# Residue replacements in a minibinder against a cupin domain-containing protein

The target was a cupin domain-containing protein from Pseudonocardia sp.

Target sequence: MTETAWGRRIVRAAARTAAAPLTGSESAQQVHTVVFPPGKRDRARRCEHHESAIYVLQGECELWSGDRLGQHDLVSAGDVVLLAPGVPRLLANRSVTAPLSIAVAVHSSERDCVVLMPELDQLVL

Starting binder sequence: MTLEELFSKIEKAEDKVEISVIPYEPGINIVELETENGISKAKLSDKDVKKLHKFALKHAKKQAKIFEKALKQ

A model of the two together, with the target as the first chain:
């Protein structure tokens, strides 16, 4: 398995250069913040037409991605996840004590590229 | 919708909270707040957007304290 086999790449904070924060881009990207209380998760989804960038702002994010959500990663504050168009993903906060805050940047056009994948929700507890 | 009404929506939320910010004009944003109870929209200044994010995080931290207390019982 390589990172490119699933269209998923994680850039760890220690390996990053001094990159601009997520809010520094004006080039037709939309950014939204999601705050997960302890133990809460998202629904499985994909973005059909655009690359997604997920920036972990605070906490630890459990990421399942790829076909049948077969790839599992723990993503820490300061890390960035890059997902190719169409790659399934599910994000969760498995901490029992701390919130998870992320920022998601998707190319401009918005919500109409997002497809919920309820058939995948059961694959992750 | 006002900032205070958005705070009320967050206080009622028990699941994740999503805040989408779309620039509308200089210093003013269209904000969508999504909770398990629905989607709310407002026009908010940059300053008020920051307050909204801080409030959502503070609310999530309060839920963490409640959850932690329950585990200790």
């Amino acid at each position: 398995m390589t990172e490119t086999a699933w269209g998923r790449r994680i850039v760890r904070a220690a390996a990053r250069t001094a990159a601009a924060p997520l809010t520094g881009s004006e080039s037709a990207q939309q950014v939204h913040t999601v705050v997960f209380p302890p133990g809460k998760r998202d629904r499985a989804r994909r973005c059909e037409h655009h690359e997604s960038a997920i920036y972990v702002l605070q906490g630890e994010c459990e990421l399942w991605s790829g076909d049948r959500l077969g790839q599992h990663d723990l993503v820490s504050a300061g890390d960035v996840v890059l997902l190719a168009p169409g790659v399934p993903r599910l994000l969760a906060n498995r901490s029992v004590t701390a919130p998870l805050s992320i920022a998601v940047a998707v190319h401009s056009s918005e919500r109409d590229c997002v497809v919920l994948m309820p058939e995948l929700d059961q694959l992750v507890l | 919708m006002t900032l205070e009404e958005l705070f009320s929506k967050i206080e009622k939320a028990e699941d994740k909270v999503e805040i989408s910010v779309i620039p509308y004009e200089p210093g003013i944003n269209i904000v969508e707040l999504e909770t398990e109870n629905g989607i709310s929209k407002a026009k908010l200044s940059d300053k008020d957007v920051k307050k909204l994010h801080k409030f959502a995080l503070k609310h999530a931290k309060k839920q963490a304290k409640i959850f932690e207390k329950a585990l200790k019982q």

All structures and outcomes were computed, so each verdict is a prediction rather than an assay result.

## 1. Glu18→Asn

The binder with Glu18→Asn was a weaker predicted hit than the template (the best design so far, here the starting one). Glu18, in the binder's first strand, had packed against target Val34, whereas the mutant could not be placed reliably. Asparagine is shorter and less suited to strands, which may have unsettled this segment.

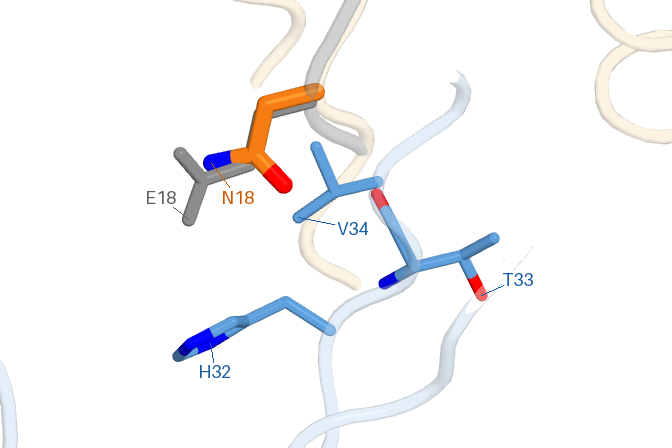
Glu18→Asn overlaid on the template's pose near target His32, Thr33 and Val34, with the old side chain gray, the new one orange and target residues blue. Throughout, dashed lines are the polar contacts of just the one model drawn; only those that persist from model to model count as bonds in the text.

## 2. Asp15→Gly + His53→Trp

Predicted affinity following Asp15→Gly + His53→Trp turned out lower, and the binding mode became uncertain. Binder loop residue Asp15 had only grazed target Pro37, Lys40 and Arg41, while His53, in the second helix, had hydrogen-bonded and packed against target Thr33. Either a looser loop or a bulkier ring could have been responsible.

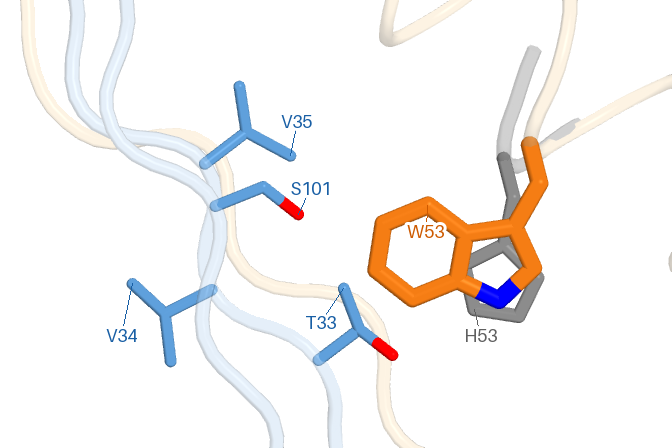
His53→Trp overlaid on the template's pose near target Thr33, Val34, Val35 and Ser101.

## 3. Lys16→Ile + Ala56→Arg

The Lys16→Ile + Ala56→Arg mutant probably bound worse, according to the prediction, and had no dependable pose. Binder loop residue Lys16 had rested on target Val34, Phe36 and Asp42, forming a salt bridge with Asp42 but lying near the like-charged Arg45. Ala56, in the second helix, had lightly touched target Val35, where a long charged chain might fit poorly. The two effects were not separated.

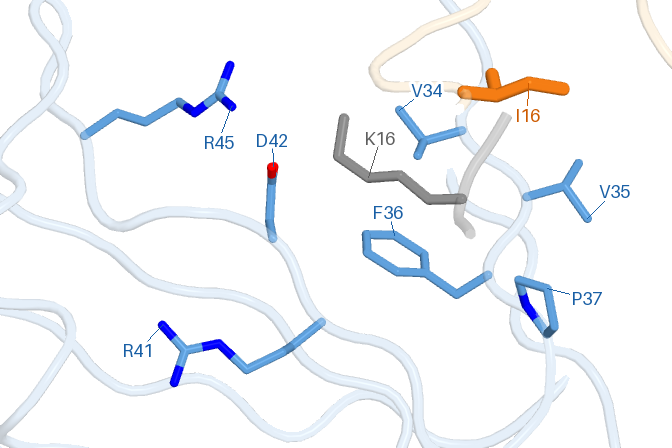
Lys16→Ile overlaid on the template's pose near target Val34, Phe36, Asp42 and Arg45.

## 4. Glu18→Tyr + Ala64→Trp

Computed binding after Glu18→Tyr + Ala64→Trp was weaker. Binder Glu18 had lain against target Val34, and Ala64, in the second helix, against target Pro38. No convincing complex emerged with large aromatic rings at both positions, perhaps because one or both crowded the interface.

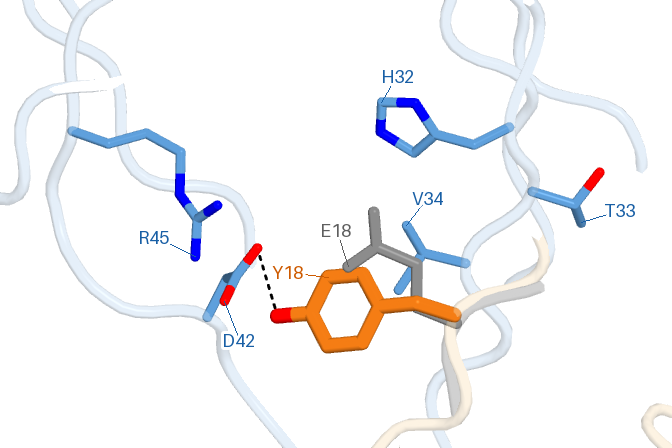
Glu18→Tyr near target His32, Thr33, Val34, Asp42 and Arg45.

## 5. Ser20→Gly + Ala56→Lys

The Ser20→Gly + Ala56→Lys mutant was dropped, with worse predicted binding and an unresolved pose. Binder Ser20, in the first strand, had brushed target Val31 and His32, and Ala56 had brushed target Val35. Glycine tends to destabilize strands, and lysine again put a long cation at position 56, so either could have contributed.

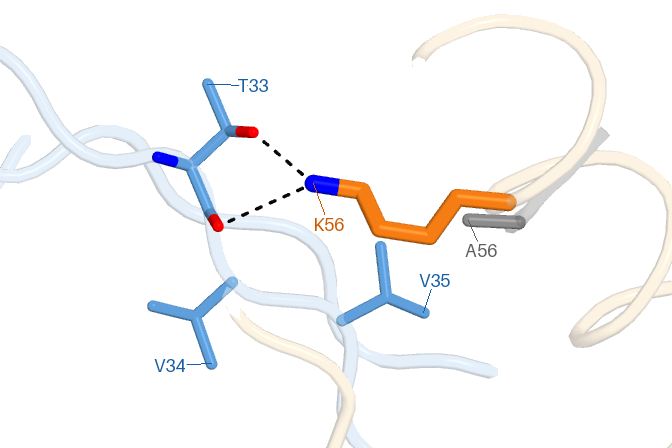
Ala56→Lys near target Thr33, Val34 and Val35.

## 6. Asp15→Trp

Asp15→Trp yielded a binder expected to grip the target less firmly than the template. Binder Asp15 had made only marginal contact with target Pro37, Lys40 and Arg41, yet the mutant lacked a trustworthy pose. Aspartate may have supported the loop's shape or complemented those basic residues, roles that neither tryptophan nor the earlier glycine would reproduce.

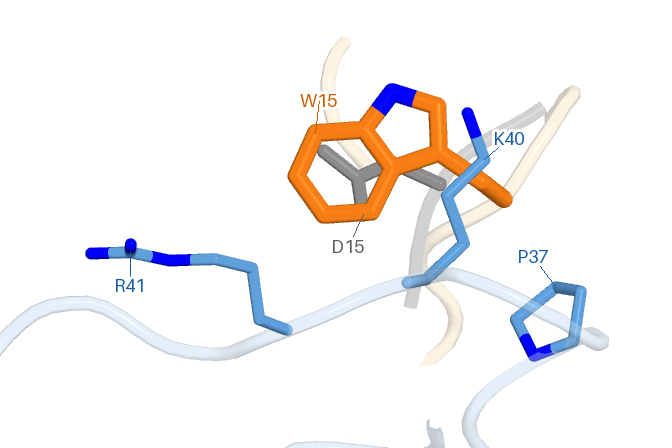
Asp15→Trp overlaid on the template's pose near target Pro37, Lys40 and Arg41.

## 7. Lys16→Asn + Val17→Arg

The binder with Lys16→Asn + Val17→Arg was a weaker predicted hit, and its placement was uncertain. Asparagine could not preserve binder Lys16's salt bridge to target Asp42. Binder Val17 had paired with target Val35 through backbone hydrogen bonding, and losing its strand-favoring side chain may have disturbed that pairing. Neither replacement was tested alone.

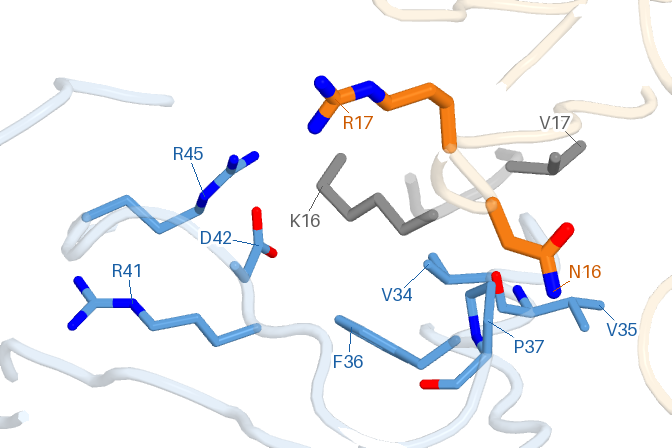
Lys16→Asn + Val17→Arg overlaid on the template's pose near target Val34, Val35, Phe36 and Asp42.

## 8. Ile22→Arg

Predicted affinity following Ile22→Arg turned out higher, and this mutant became the template. Like isoleucine, the arginine in the binder's first strand packed against target Gln30, but it also reached target Glu110 to form a salt bridge. Binder Ser20 additionally settled against target His32. A long side chain with a charged tip appeared to suit this polar patch.

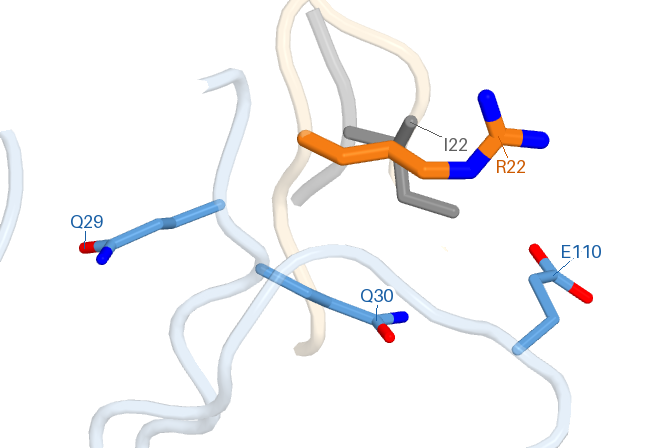
Ile22→Arg near target Gln29, Gln30 and Glu110.

## 9. Ile19→Asn

The Ile19→Asn mutant probably bound far worse, judging by the prediction. Binder Ile19 had shared backbone hydrogen bonding with target Thr33, and the mutant could not be docked with confidence. Although such bonding does not involve the side chain directly, a branched hydrophobic residue may have helped hold the strand in shape.

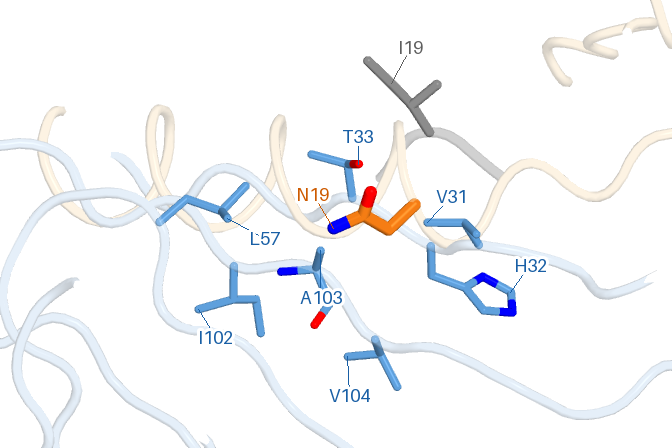
Ile19→Asn overlaid on the template's pose near target Val31, His32, Thr33 and Ile102.

## 10. Lys16→Val + Lys61→Glu

Computed binding after Lys16→Val + Lys61→Glu was much stronger, and both replacements were carried forward. Binder Val16 kept the packing against target Phe36, giving up the contacts with Val34 and Asp42 but also escaping the like charge of Arg45. In the second helix, Glu61 still lay on target Pro99 and added a hydrogen bond to target Gln58. Elsewhere, binder Glu34 gained a salt bridge with target Arg43, while binder Glu18 came near the like-charged target Asp42.

The gain could not be assigned to either replacement. It did show that Lys16's salt bridge was dispensable in this setting, and suggested that mutant 3 had suffered more from Arg56 than from the valine-like Ile16.

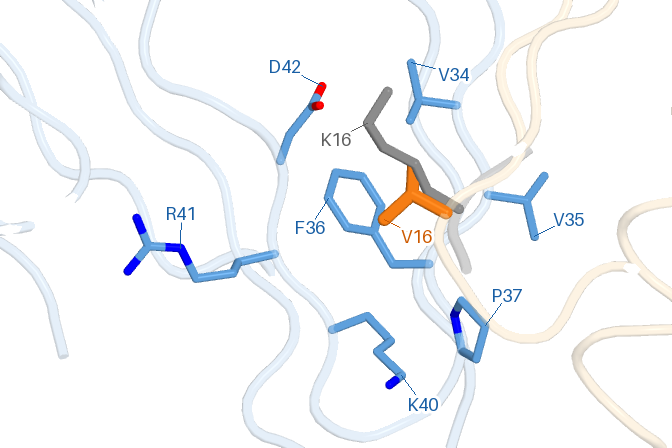
Lys16→Val near target Val34, Phe36 and Asp42.

## 11. Glu34→Arg + Phe67→Ala

The Glu34→Arg + Phe67→Ala mutant was kept as the new template, with better predicted binding. In the binder's second strand, position 34 exchanged a salt bridge to target Arg43 for one to target Asp42, despite now lying near the like charges of target Arg43 and Arg45. In the second helix, Phe67 had packed against target Pro38, whereas alanine only skimmed Pro38 and Val96.

Binder Glu68 gained packing on target Thr97, while binder Leu57 and Glu61 lost theirs on target Gln58 and Pro99, respectively. The smaller side chain may have let the helix resettle, but its effect was not isolated from the charge reversal.

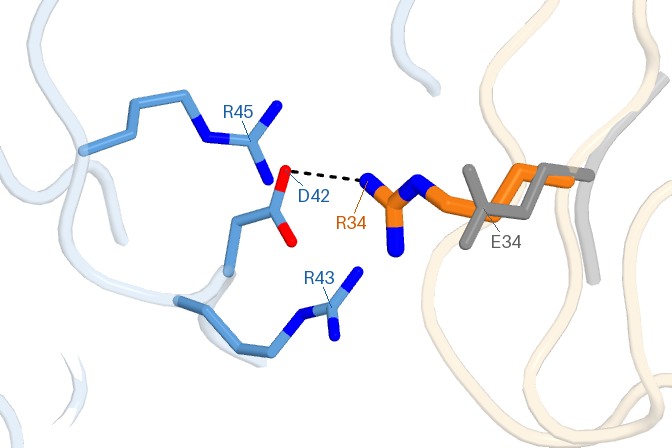
Glu34→Arg near target Asp42, Arg43 and Arg45.

## 12. Asn37→Tyr

Asn37→Tyr yielded a binder expected to grip the target about as firmly as the template, which was retained. Neither side chain made persistent contact with the target from this binder loop, so the added ring presumably had nothing to engage.

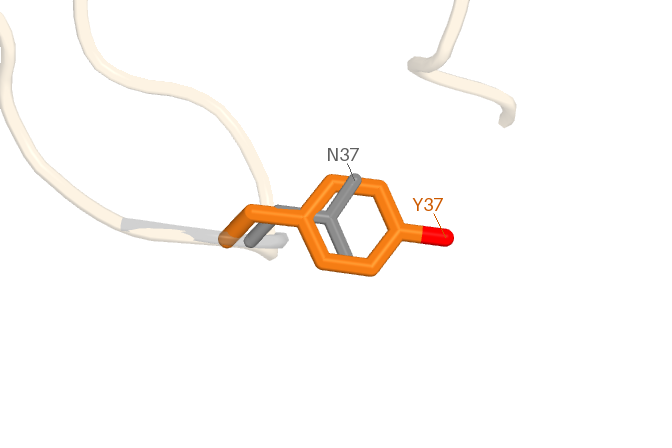
Asn37→Tyr, with no target residue close enough to be drawn.

## 13. Pro23→Leu + Ala64→Ser

The binder with Pro23→Leu + Ala64→Ser was a weaker predicted hit. Pro23, in the binder's first strand, had just reached target Gln29, whereas leucine made no lasting contact. Binder Ser64 packed against target Pro38 and Ala98, as alanine had. These small differences did not explain the decline, though lost proline rigidity or a hydroxyl at a nonpolar contact might have mattered.

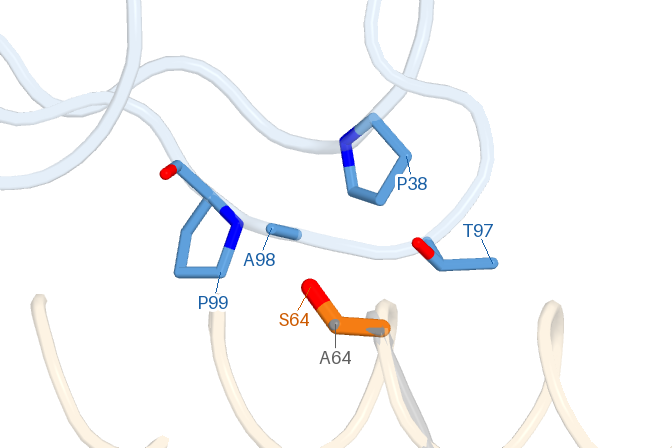
Ala64→Ser near target Pro38, Thr97, Ala98 and Pro99.

## 14. Ile19→Glu

Predicted affinity following Ile19→Glu turned out lower. Binder Glu19 preserved the backbone pairing with target Thr33, but binder Arg34 lost its salt bridge to target Asp42 and moved away from target Arg45. New packing of binder Leu57 on target Gln58 and Pro99, and of binder Glu61 on Pro99, did not compensate. Together with mutant 9, this suggested a preference for a hydrophobic residue at position 19.

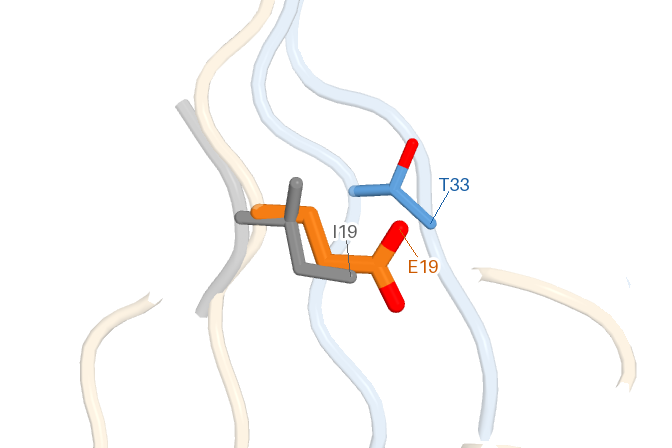
Ile19→Glu near target Thr33.

## 15. Glu18→Thr + Glu68→Gln

The Glu18→Thr + Glu68→Gln mutant probably bound about equally well, by prediction, and was not adopted. In the current template, binder Glu18 packed against target His32 and Val34, hydrogen-bonded to His32 and formed a salt bridge with Arg45, though it lay near the like-charged Asp42. Threonine only grazed target His32, Thr33 and Val34, while binder Gln68 kept the helix's packing on target Thr97.

Binder Ser20's packing on target His32 and binder Arg34's bridge to target Asp42 also disappeared. The contacts did not explain why these losses were tolerated, although threonine's preference for strands may have helped.

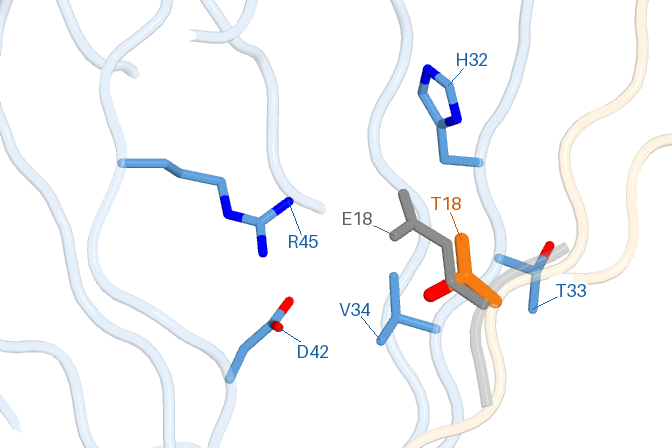
Glu18→Thr near target His32, Thr33, Val34, Asp42 and Arg45.

## 16. Glu14→Asp

Computed binding after Glu14→Asp was essentially the same, and the template stood. Both acidic side chains made only glancing contact with target Pro37 and Lys40 from the binder's loop, so their length seemed unimportant. Binder Leu57 regained packing on target Gln58 without evident benefit.

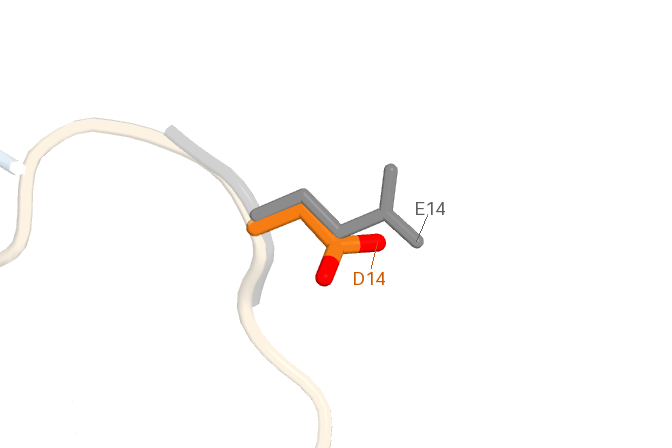
Glu14→Asp, with no target residue close enough to be drawn.

## 17. Glu18→Ser

The Glu18→Ser mutant was dropped, with far worse predicted binding and no reliable pose. Serine was too short to reproduce binder Glu18's contacts with target His32, Val34 and Arg45. Threonine had been tolerated alongside Gln68 despite losing those interactions, so position 18 may have needed either glutamate's reach or a branched, strand-favoring side chain. Serine and asparagine offered neither.

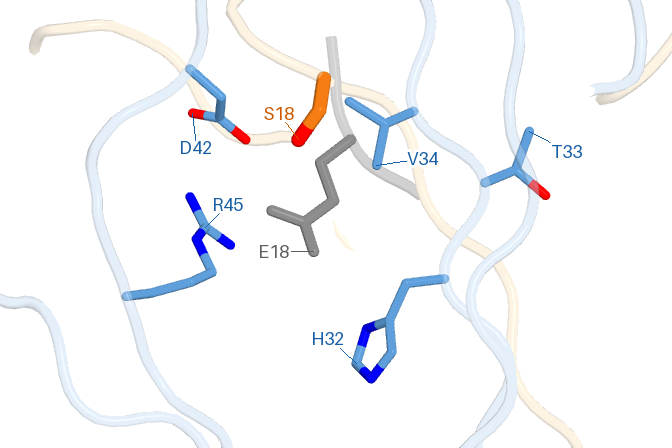
Glu18→Ser overlaid on the template's pose near target His32, Val34, Asp42 and Arg45.

## 18. Leu57→Met

Leu57→Met yielded a binder expected to grip the target about as firmly as the template, and it was not carried forward. From the binder's second helix, leucine had skimmed target Val35 and Ser101, and methionine added only a light touch on target Gln58. Either hydrophobic side chain seemed adequate.

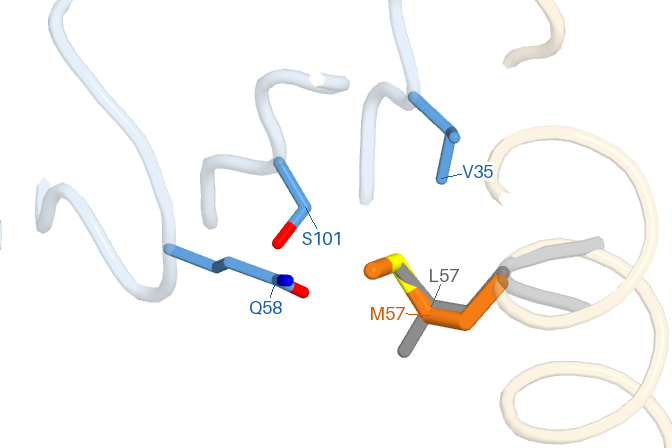
Leu57→Met near target Val35, Gln58 and Ser101.

## The best design

Mutant 11 was the best overall, combining Lys16→Val + Ile22→Arg + Glu34→Arg + Lys61→Glu + Phe67→Ala. Its interface was modelled with confidence, and its predicted binding was far better than that of the starting design.

Final binder sequence: MTLEELFSKIEKAEDVVEISVRPYEPGINIVELRTENGISKAKLSDKDVKKLHKFALKHAEKQAKIAEKALKQ

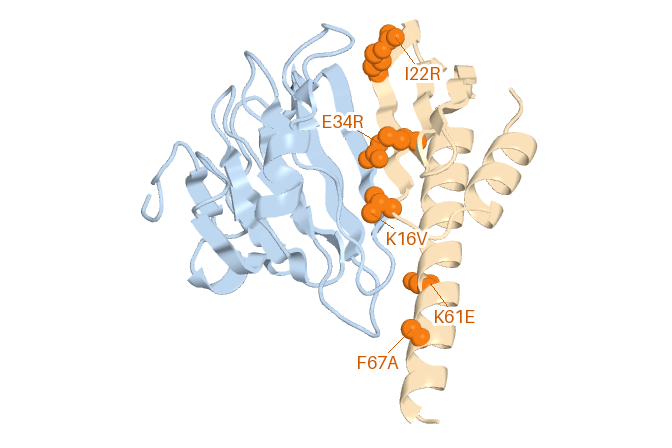
The final complex, with the target pale blue, the binder pale orange and side chains that differ from the start shown as orange spheres.

## What the predictions favored

The predictions favored a binder strand running along the target's own, with binder Val17, Ile19 and Val21 pairing through the backbone with target Val35, Thr33 and Val31. Position 19 did best with hydrophobic isoleucine. Glu18 engaged target His32, Val34 and Arg45, and threonine was the only alternative tolerated. Beside these, the best design had a compact hydrophobic Val16 on target Phe36 and a small polar Ser20 hydrogen-bonded to target His32.

Arginine at binder position 22 was the only replacement shown to help on its own. In the final model it packed against target Gln30 and the like-charged Arg111, without the earlier Glu110 salt bridge, so its reach may have mattered as much as its charge. Binder Arg34, bridging to target Asp42, was favored as part of a pair, as were Val16, Glu61 and Ala67.

Along the second helix, the predictions favored a small Ala64 against target Pro38 and Ala98, with binder His53, Gln63, Glu68 and Leu71 resting on target Thr33, Pro37, Thr97 and Val96, respectively. The replacements tried at binder positions 14, 37 and 57 made little difference.

The clearest things to avoid in the binder were asparagine or glutamate at position 19, serine or asparagine at 18, and tryptophan at 15. Long cations at 17 or 56, glycine at 15 or 20, tyrosine at 18, leucine at 23, tryptophan at 53 or 64, and serine at 64 were also disfavored, but only in paired replacements.